Engineer: The target is Immunity protein 74 from Pseudomonadota, possibly a single domain of it: MARRGVGVEVEITEGAIRVRSAGRVLTIANAPPPPDVEEDIDFYVLLDEIAHWDAPDDDQEIEVAELQKILEAIERQVEKHGLNIVFE

The starting design is a 90-residue minibinder: SLEEKRRMLEGMIAFLRRILREVEADPAPKLSSSTIINIYILKRYAQTSRVSDEELRRLLEEIVELAIEIFRLYKEKRREARRERRRRRQ

This is the structural model for those sequences.
């Protein structure tokens, strides 16, 4: 496989999305859906909870340009795997 | 240049105002993930931007206020839509 360029790595599991970028890690928890869930939601993301990197870099806010790349990468991985993701 | 940045911020405001009107007009709005992400990114951009010009600061503040109002109204209407659907199925 050809070596990928510098970027954002995304791994999706049932309980979490783990993102790796430039030596820092971000873990996005699959939030519990609202009680009247409309349909099959595989992953429920609360955007307001995505503000800081995981420890030990948790004192750093995620820069806007990198946050944009992260969210786009998550969307691409979700589409690739046919998952239904909801952002709120 | 200041003029280019002003135009860019005004474009962001126009986009957000259009979305707010769409959400206001629809009793059960459903925004795409891409749209929701874009609104959130604009909010974060405006919150972290540093400018000395007073007019640009006001535009940034308006971007944040618009994004907050869109999310507040959207969440409220999505919640009501879920309650309405549940009532129909009982």
């Amino acid at each position: 496989m050809a070596r990928r360029g510098v970027g954002v790595e995304v791994e999706i599991t049932e309980g979490a999305i783990r993102v790796r970028s430039a030596g820092r890690v971000l873990t996005i928890a699959n939030a519990p859906p609202p009680p009247d869930v409309e349909e099959d939601i595989d992953f429920y993301v609360l955007l307001d909870e995505i503000a800081h990197w995981d420890a030990p870099d948790d004192d750093q806010e995620i820069e806007v340009a990198e946050l944009q790349k992260i969210l786009e990468a998550i969307e691409r991985q979700v589409e690739k795997h046919g998952l239904n993701i909801v952002f709120e | 240049s200041l003029e280019e940045k002003r135009r860019m911020l005004e474009g962001m405001i126009a986009f957000l105002r259009r979305i707010l009107r769409e959400v206001e007009a629809d009793p059960a709005p459903k925004l795409s993930s891409s749209t929701i992400i874009n609104i959130y990114i604009l909010k974060r951009y405006a919150q972290t931007s540093r400018v000395s010009d007073e007019e640009l600061r006001r535009l940034l503040e308006e971007i944040v206020e618009l994004a907050i109002e869109i999310f507040r109204l959207y969440k409220e209407k999505r919640r009501e839509a879920r309650r309405e659907r549940r009532r129909r199925r009982q």

How does it sit on the target?

Analyst: Every structure and outcome here is a computed prediction, not a laboratory measurement. The binder's second helix lays I37, Y40 and I41 across a largely hydrophobic patch that includes target L47, L67 and L71, while its S33, I36 and I37 surround target F87. Binder K43 forms a salt bridge with target D48, and binder R44 hydrogen-bonds to the target backbone at I50 and I62. Arginines on the third helix reach an acidic target stretch around D36.

Engineer: Take that design as the reference. True or false: a variant with the binder mutations K30E and Y45F would outperform it.

Analyst: False, the two are predicted to roughly tie. Reversing the charge at loop position 30 removes a salt bridge with target E39, which suggests that bridge matters little. Either ring at 45 only grazes target V64. Neither mutation is kept.

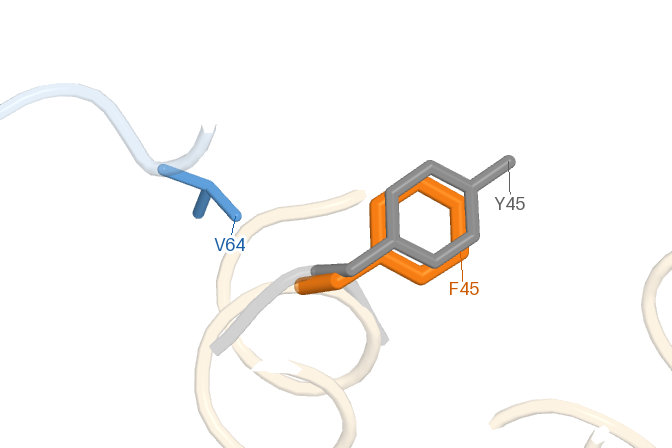
Y45F beside target V64, with the old side chain gray, the new one orange and the target blue. The close-ups each come from a single predicted structure, whose polar contacts are dashed; the text goes by what most predictions agree on, which may be fewer bonds.

Engineer: I41Y, R85N and R86H: good idea or bad idea?

Analyst: Bad idea; predicted binding drops sharply. In the reference, I41 rests against target L67 and Q68, while the two arginines meet target E38 and D36. The variant has no reliable placement, so crowding by tyrosine and lost charge attraction are only possible explanations.

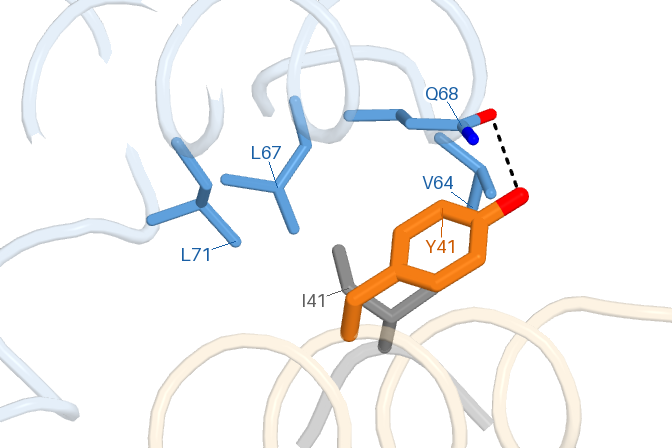
I41Y with target V64, L67, Q68 and L71.

Engineer: How does binding shift, if at all, with K30I, Y40L and I41M?

Analyst: It shifts far downward in the prediction. Binder Y40 normally covers target L47 and L67 and hydrogen-bonds to the backbone of the former, which a leucine side chain cannot do. But the neighboring isoleucine and the loop lysine also change, and there is no trustworthy pose to show which matters.

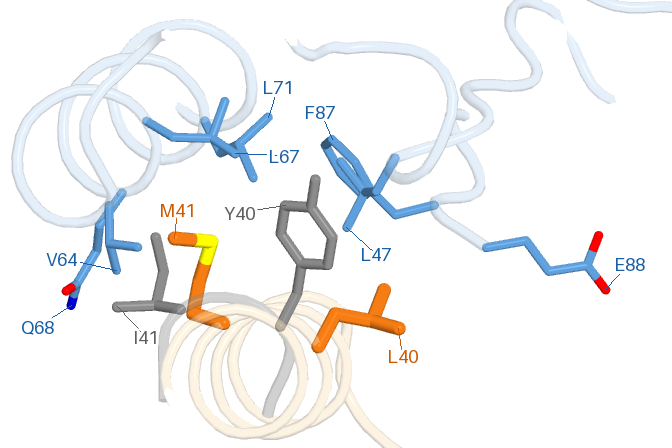
Y40L and I41M amid target L47, L67, Q68 and L71.

Engineer: Is binding better after R44Y and R85A, or not?

Analyst: Not better; it is predicted to be about unchanged. Tyrosine keeps the backbone bond to target I62, loses the one to I50, and lies against target I62, V64 and L67. That extra packing may offset the lost bond. Alanine at 85 gives up contact with target E38.

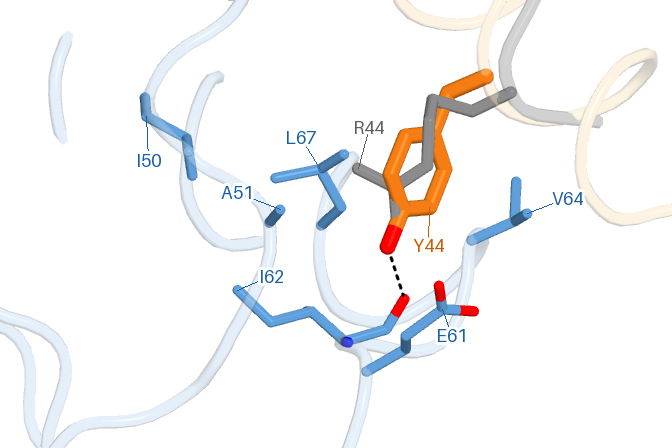
R44Y with target I50, I62, V64 and L67.

Engineer: Describe the change in predicted affinity from S34Y and I37Y.

Analyst: Predicted affinity holds about steady. Position 34 loses its backbone hydrogen bond to target E75. The ring at 37 still meets target L71 and F87 and trades E75 for L47, while binder I41 shifts from target L67 to L71. This part of the patch seems to have room for an aromatic.

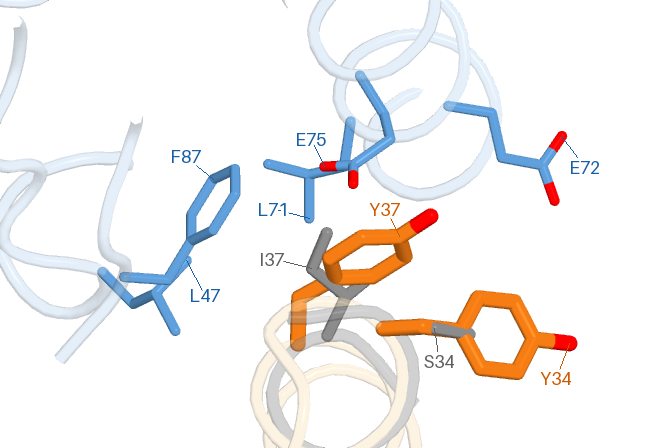
I37Y and S34Y near target L47, L71, E75 and F87.

Engineer: Would I41W, Y45F and R86K be a step backward?

Analyst: Yes, modelled binding worsens greatly. Tryptophan leaves target L67 and hydrogen-bonds to the backbone of target V64, which binder F45 now also presses against. Lysine at 86 loses the salt bridge to target D36. As with tyrosine, a bulky ring may fit poorly at 41, though neither variant isolates it.

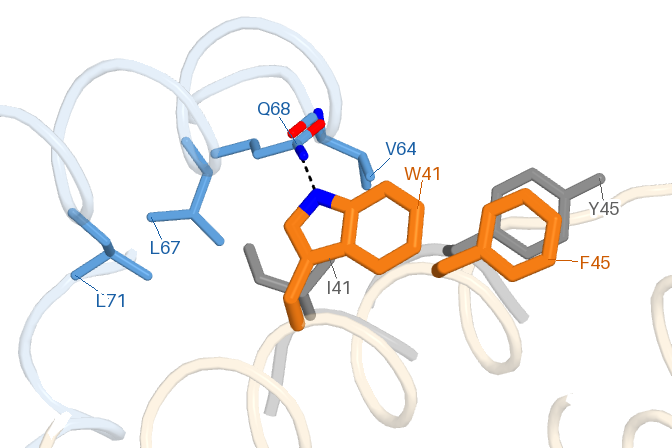
I41W and Y45F with target V64, L67, Q68 and L71.

Engineer: True or false: S33H with R85Y would outperform the reference.

Analyst: False, the prediction is a near tie. Histidine keeps serine's contact with target F87, adds target E75 and I85, and bonds to the latter's backbone. Losses may cancel that gain: binder S34 releases target E75, binder R86 releases target D36, and the new tyrosine only brushes target E38.

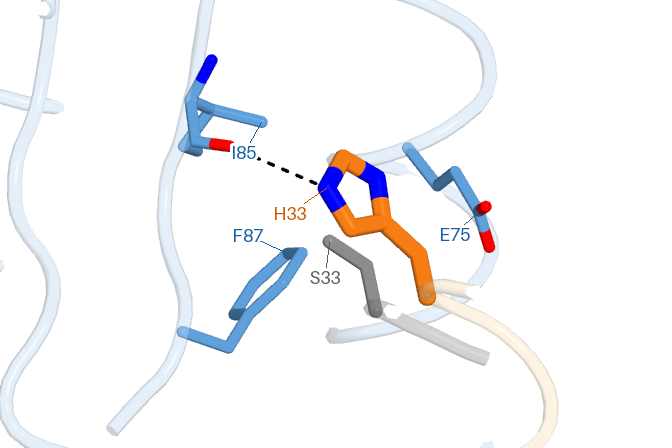
S33H beside target E75, I85 and F87.

Engineer: Are S33E and R44F a good idea or a bad one?

Analyst: A bad one; expected binding drops. Glutamate adds a backbone bond to target F87, but phenylalanine, lying on target V64 and L67, loses arginine's backbone bonds. Since tyrosine kept a bond there and tied, a hydrogen-bond donor at 44 may matter. Placing an acid near target E75 could also cost something.

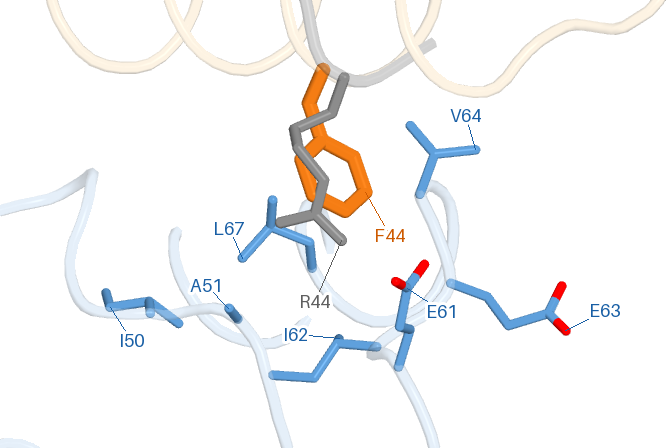
R44F with target I50, I62, V64 and L67.

Engineer: Which way, if any, does binding shift with S33G, I36K and R44E?

Analyst: Steeply downward, as computed, and no dependable pose emerges. Glycine can loosen a helix, lysine puts charge where isoleucine touched target F87, and glutamate cannot donate arginine's hydrogen bonds to backbone carbonyls. Any of these could contribute.

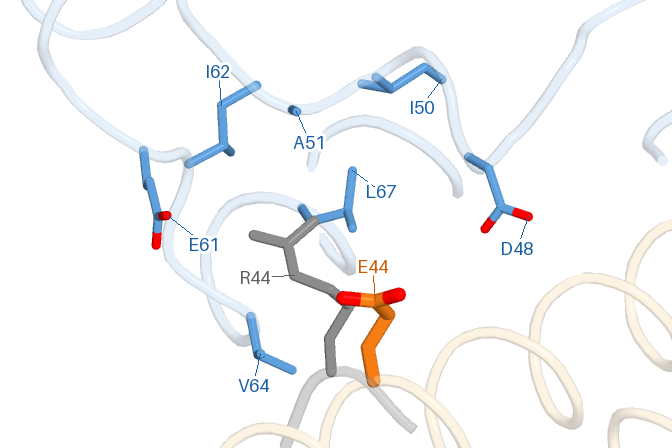
R44E near target D48, I50, E61 and I62.

Engineer: Is binding better after Y40L, K43E and R82Q?

Analyst: No, it is predicted to be much worse. The variant removes the ring covering target L47, turns the partner of target D48 into a like charge, and neutralizes an arginine beside target D36. Poorer packing and charge matching are plausible causes, but its placement is too uncertain to read new contacts.

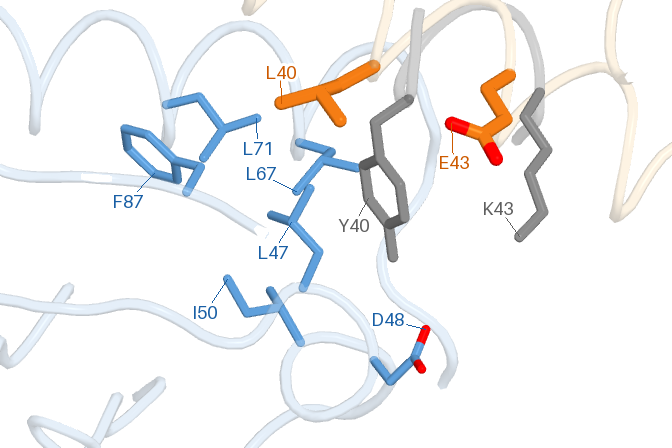
Y40L and K43E with target L47, D48 and L67.

Engineer: Describe what S33H, I41D and Y45F do to predicted affinity.

Analyst: Predicted affinity falls a long way, and the binder finds no convincing position. S33H and Y45F each appeared in a tied variant, so suspicion falls on I41D. Burying a charge where isoleucine met target L67 is likely to be costly.

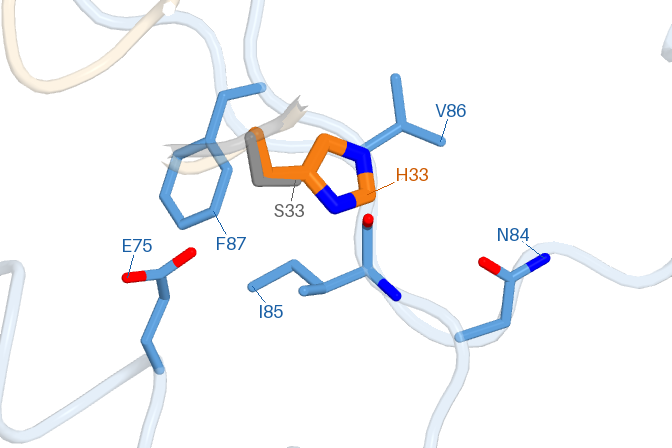
S33H, with the variant overlaid on the earlier design's pose, near target E75, I85 and F87.

Engineer: Would K5L and S33N be a step backward?

Analyst: No, a predicted step forward, and this variant becomes the reference. Asparagine stays against target F87 and adds a hydrogen bond to the strand backbone at target I85, while binder S34 loses its bond to target E75. An amide suits exposed backbone, yet histidine bonded there in a variant that only tied. Position 5, on the first helix, has no lasting target contact before or after, but may still contribute.

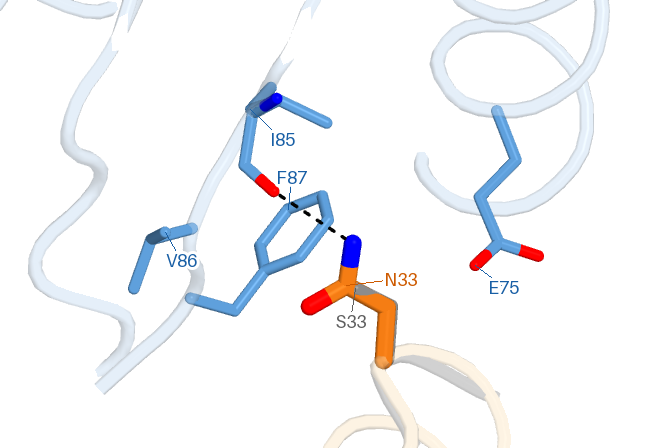
S33N beside target E75, I85, V86 and F87.

Engineer: True or false: N33Q, R82K and R86Y would outperform this new reference.

Analyst: False, the variant is predicted to underperform. The longer glutamine bonds to the target backbone at F87 instead of I85. Lysine holds target D36 but loses arginine's contacts with target P34 and V37, and tyrosine forfeits the salt bridge to target D36. Changes at either the strand or the loop could explain the decline.

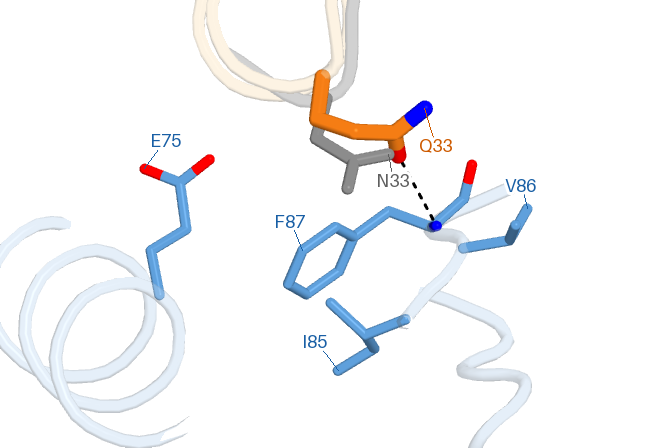
N33Q with target E75, I85, V86 and F87.

Engineer: Y40H, L42A and V51T: good idea or bad?

Analyst: Good idea; predicted affinity rises, and all three join the reference. Histidine sits against target L47 and D48, giving up tyrosine's backbone bonds and its contact with target L67. Binder S34 regains target E75, while binder R44 gains target V64 and loses I62 and L67. Positions 42 and 51 have no steady contact in either form. These contacts do not clearly explain the gain.

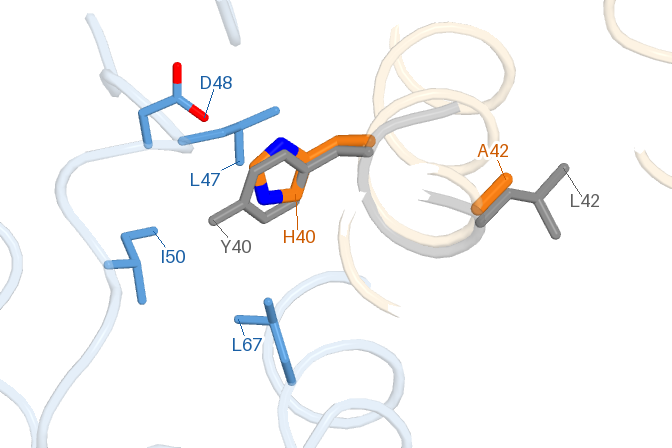
Y40H and L42A with target L47, D48, I50 and L67.

Engineer: Does binding shift with I36W, I37S and R82K?

Analyst: It shifts far downward in the model. Tryptophan keeps target F87 and reaches E88, but serine hardly touches target L71 and F87, where isoleucine nestled. Lysine loses arginine's hold on target D36 and V37. Underfilling the hydrophobic patch and releasing the loop are both plausible causes.

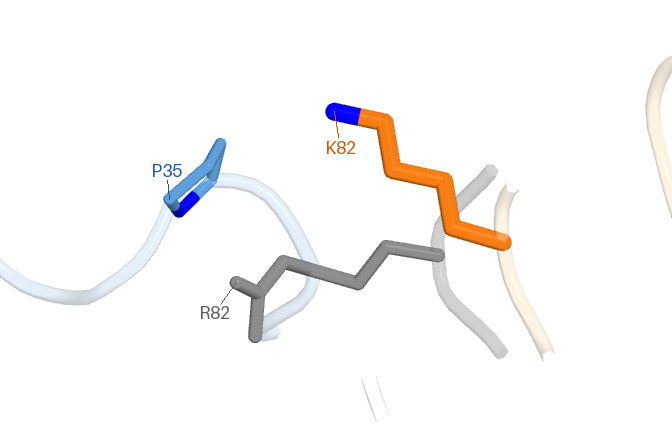
R82K near target P35, with the old binder overlaid on the new pose.

Engineer: Is binding better after S1N, N33S and R89Q, or not?

Analyst: Not better; computed binding is about level, so the reference stays. Serine keeps target F87 but loses the bond to target I85, suggesting that bond is dispensable here, although binder K30 gains a salt bridge with target E39. Position 1 stays out of contact, and glutamine at 89 merely skims target E38.

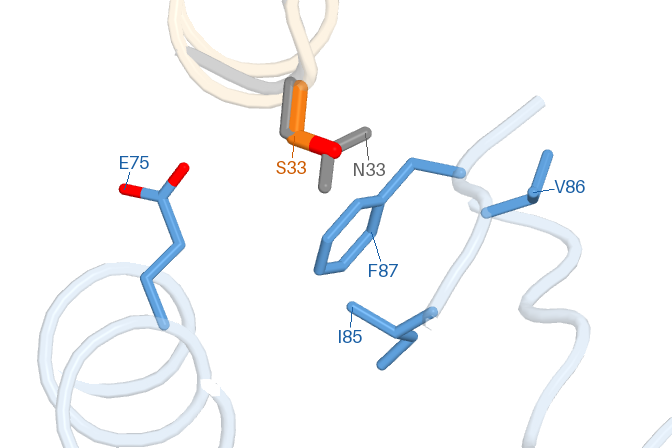
N33S beside target E75, I85, V86 and F87.

Engineer: Which design comes out best overall?

Analyst: The one carrying K5L, S33N, Y40H, L42A and V51T, which has a confidently modelled interface and is predicted to bind far better than the start: SLEELRRMLEGMIAFLRRILREVEADPAPKLSNSTIINIHIAKRYAQTSRTSDEELRRLLEEIVELAIEIFRLYKEKRREARRERRRRRQ

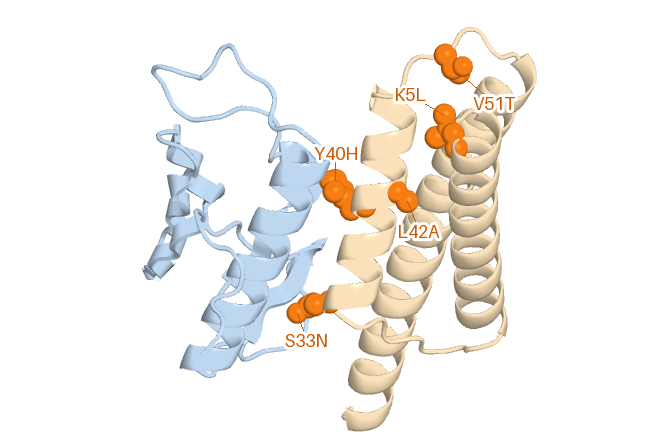
The whole final complex, with the target pale blue, the binder pale orange and side chains that differ from the start as orange spheres.

Engineer: What does this target want from a binder?

Analyst: The predictions favor a helix with hydrophobic side chains at 36, 37 and 41 against target F87, L71 and L67. Isoleucine serves at all three, and tyrosine appears tolerable at 37. Around that core, they favor asparagine or serine at 33, histidine or tyrosine at 40, and a donor such as arginine at 44 for the target backbone. Binder K43, K75 and R82 supply positive charge opposite target D48, E88 and D36.

They disfavor variants with a large ring or an acid at 41, leucine at 40, serine at 37, acids at 43 or 44, or a replacement for binder R82. Because those mutations all came with others, each warning remains an inference.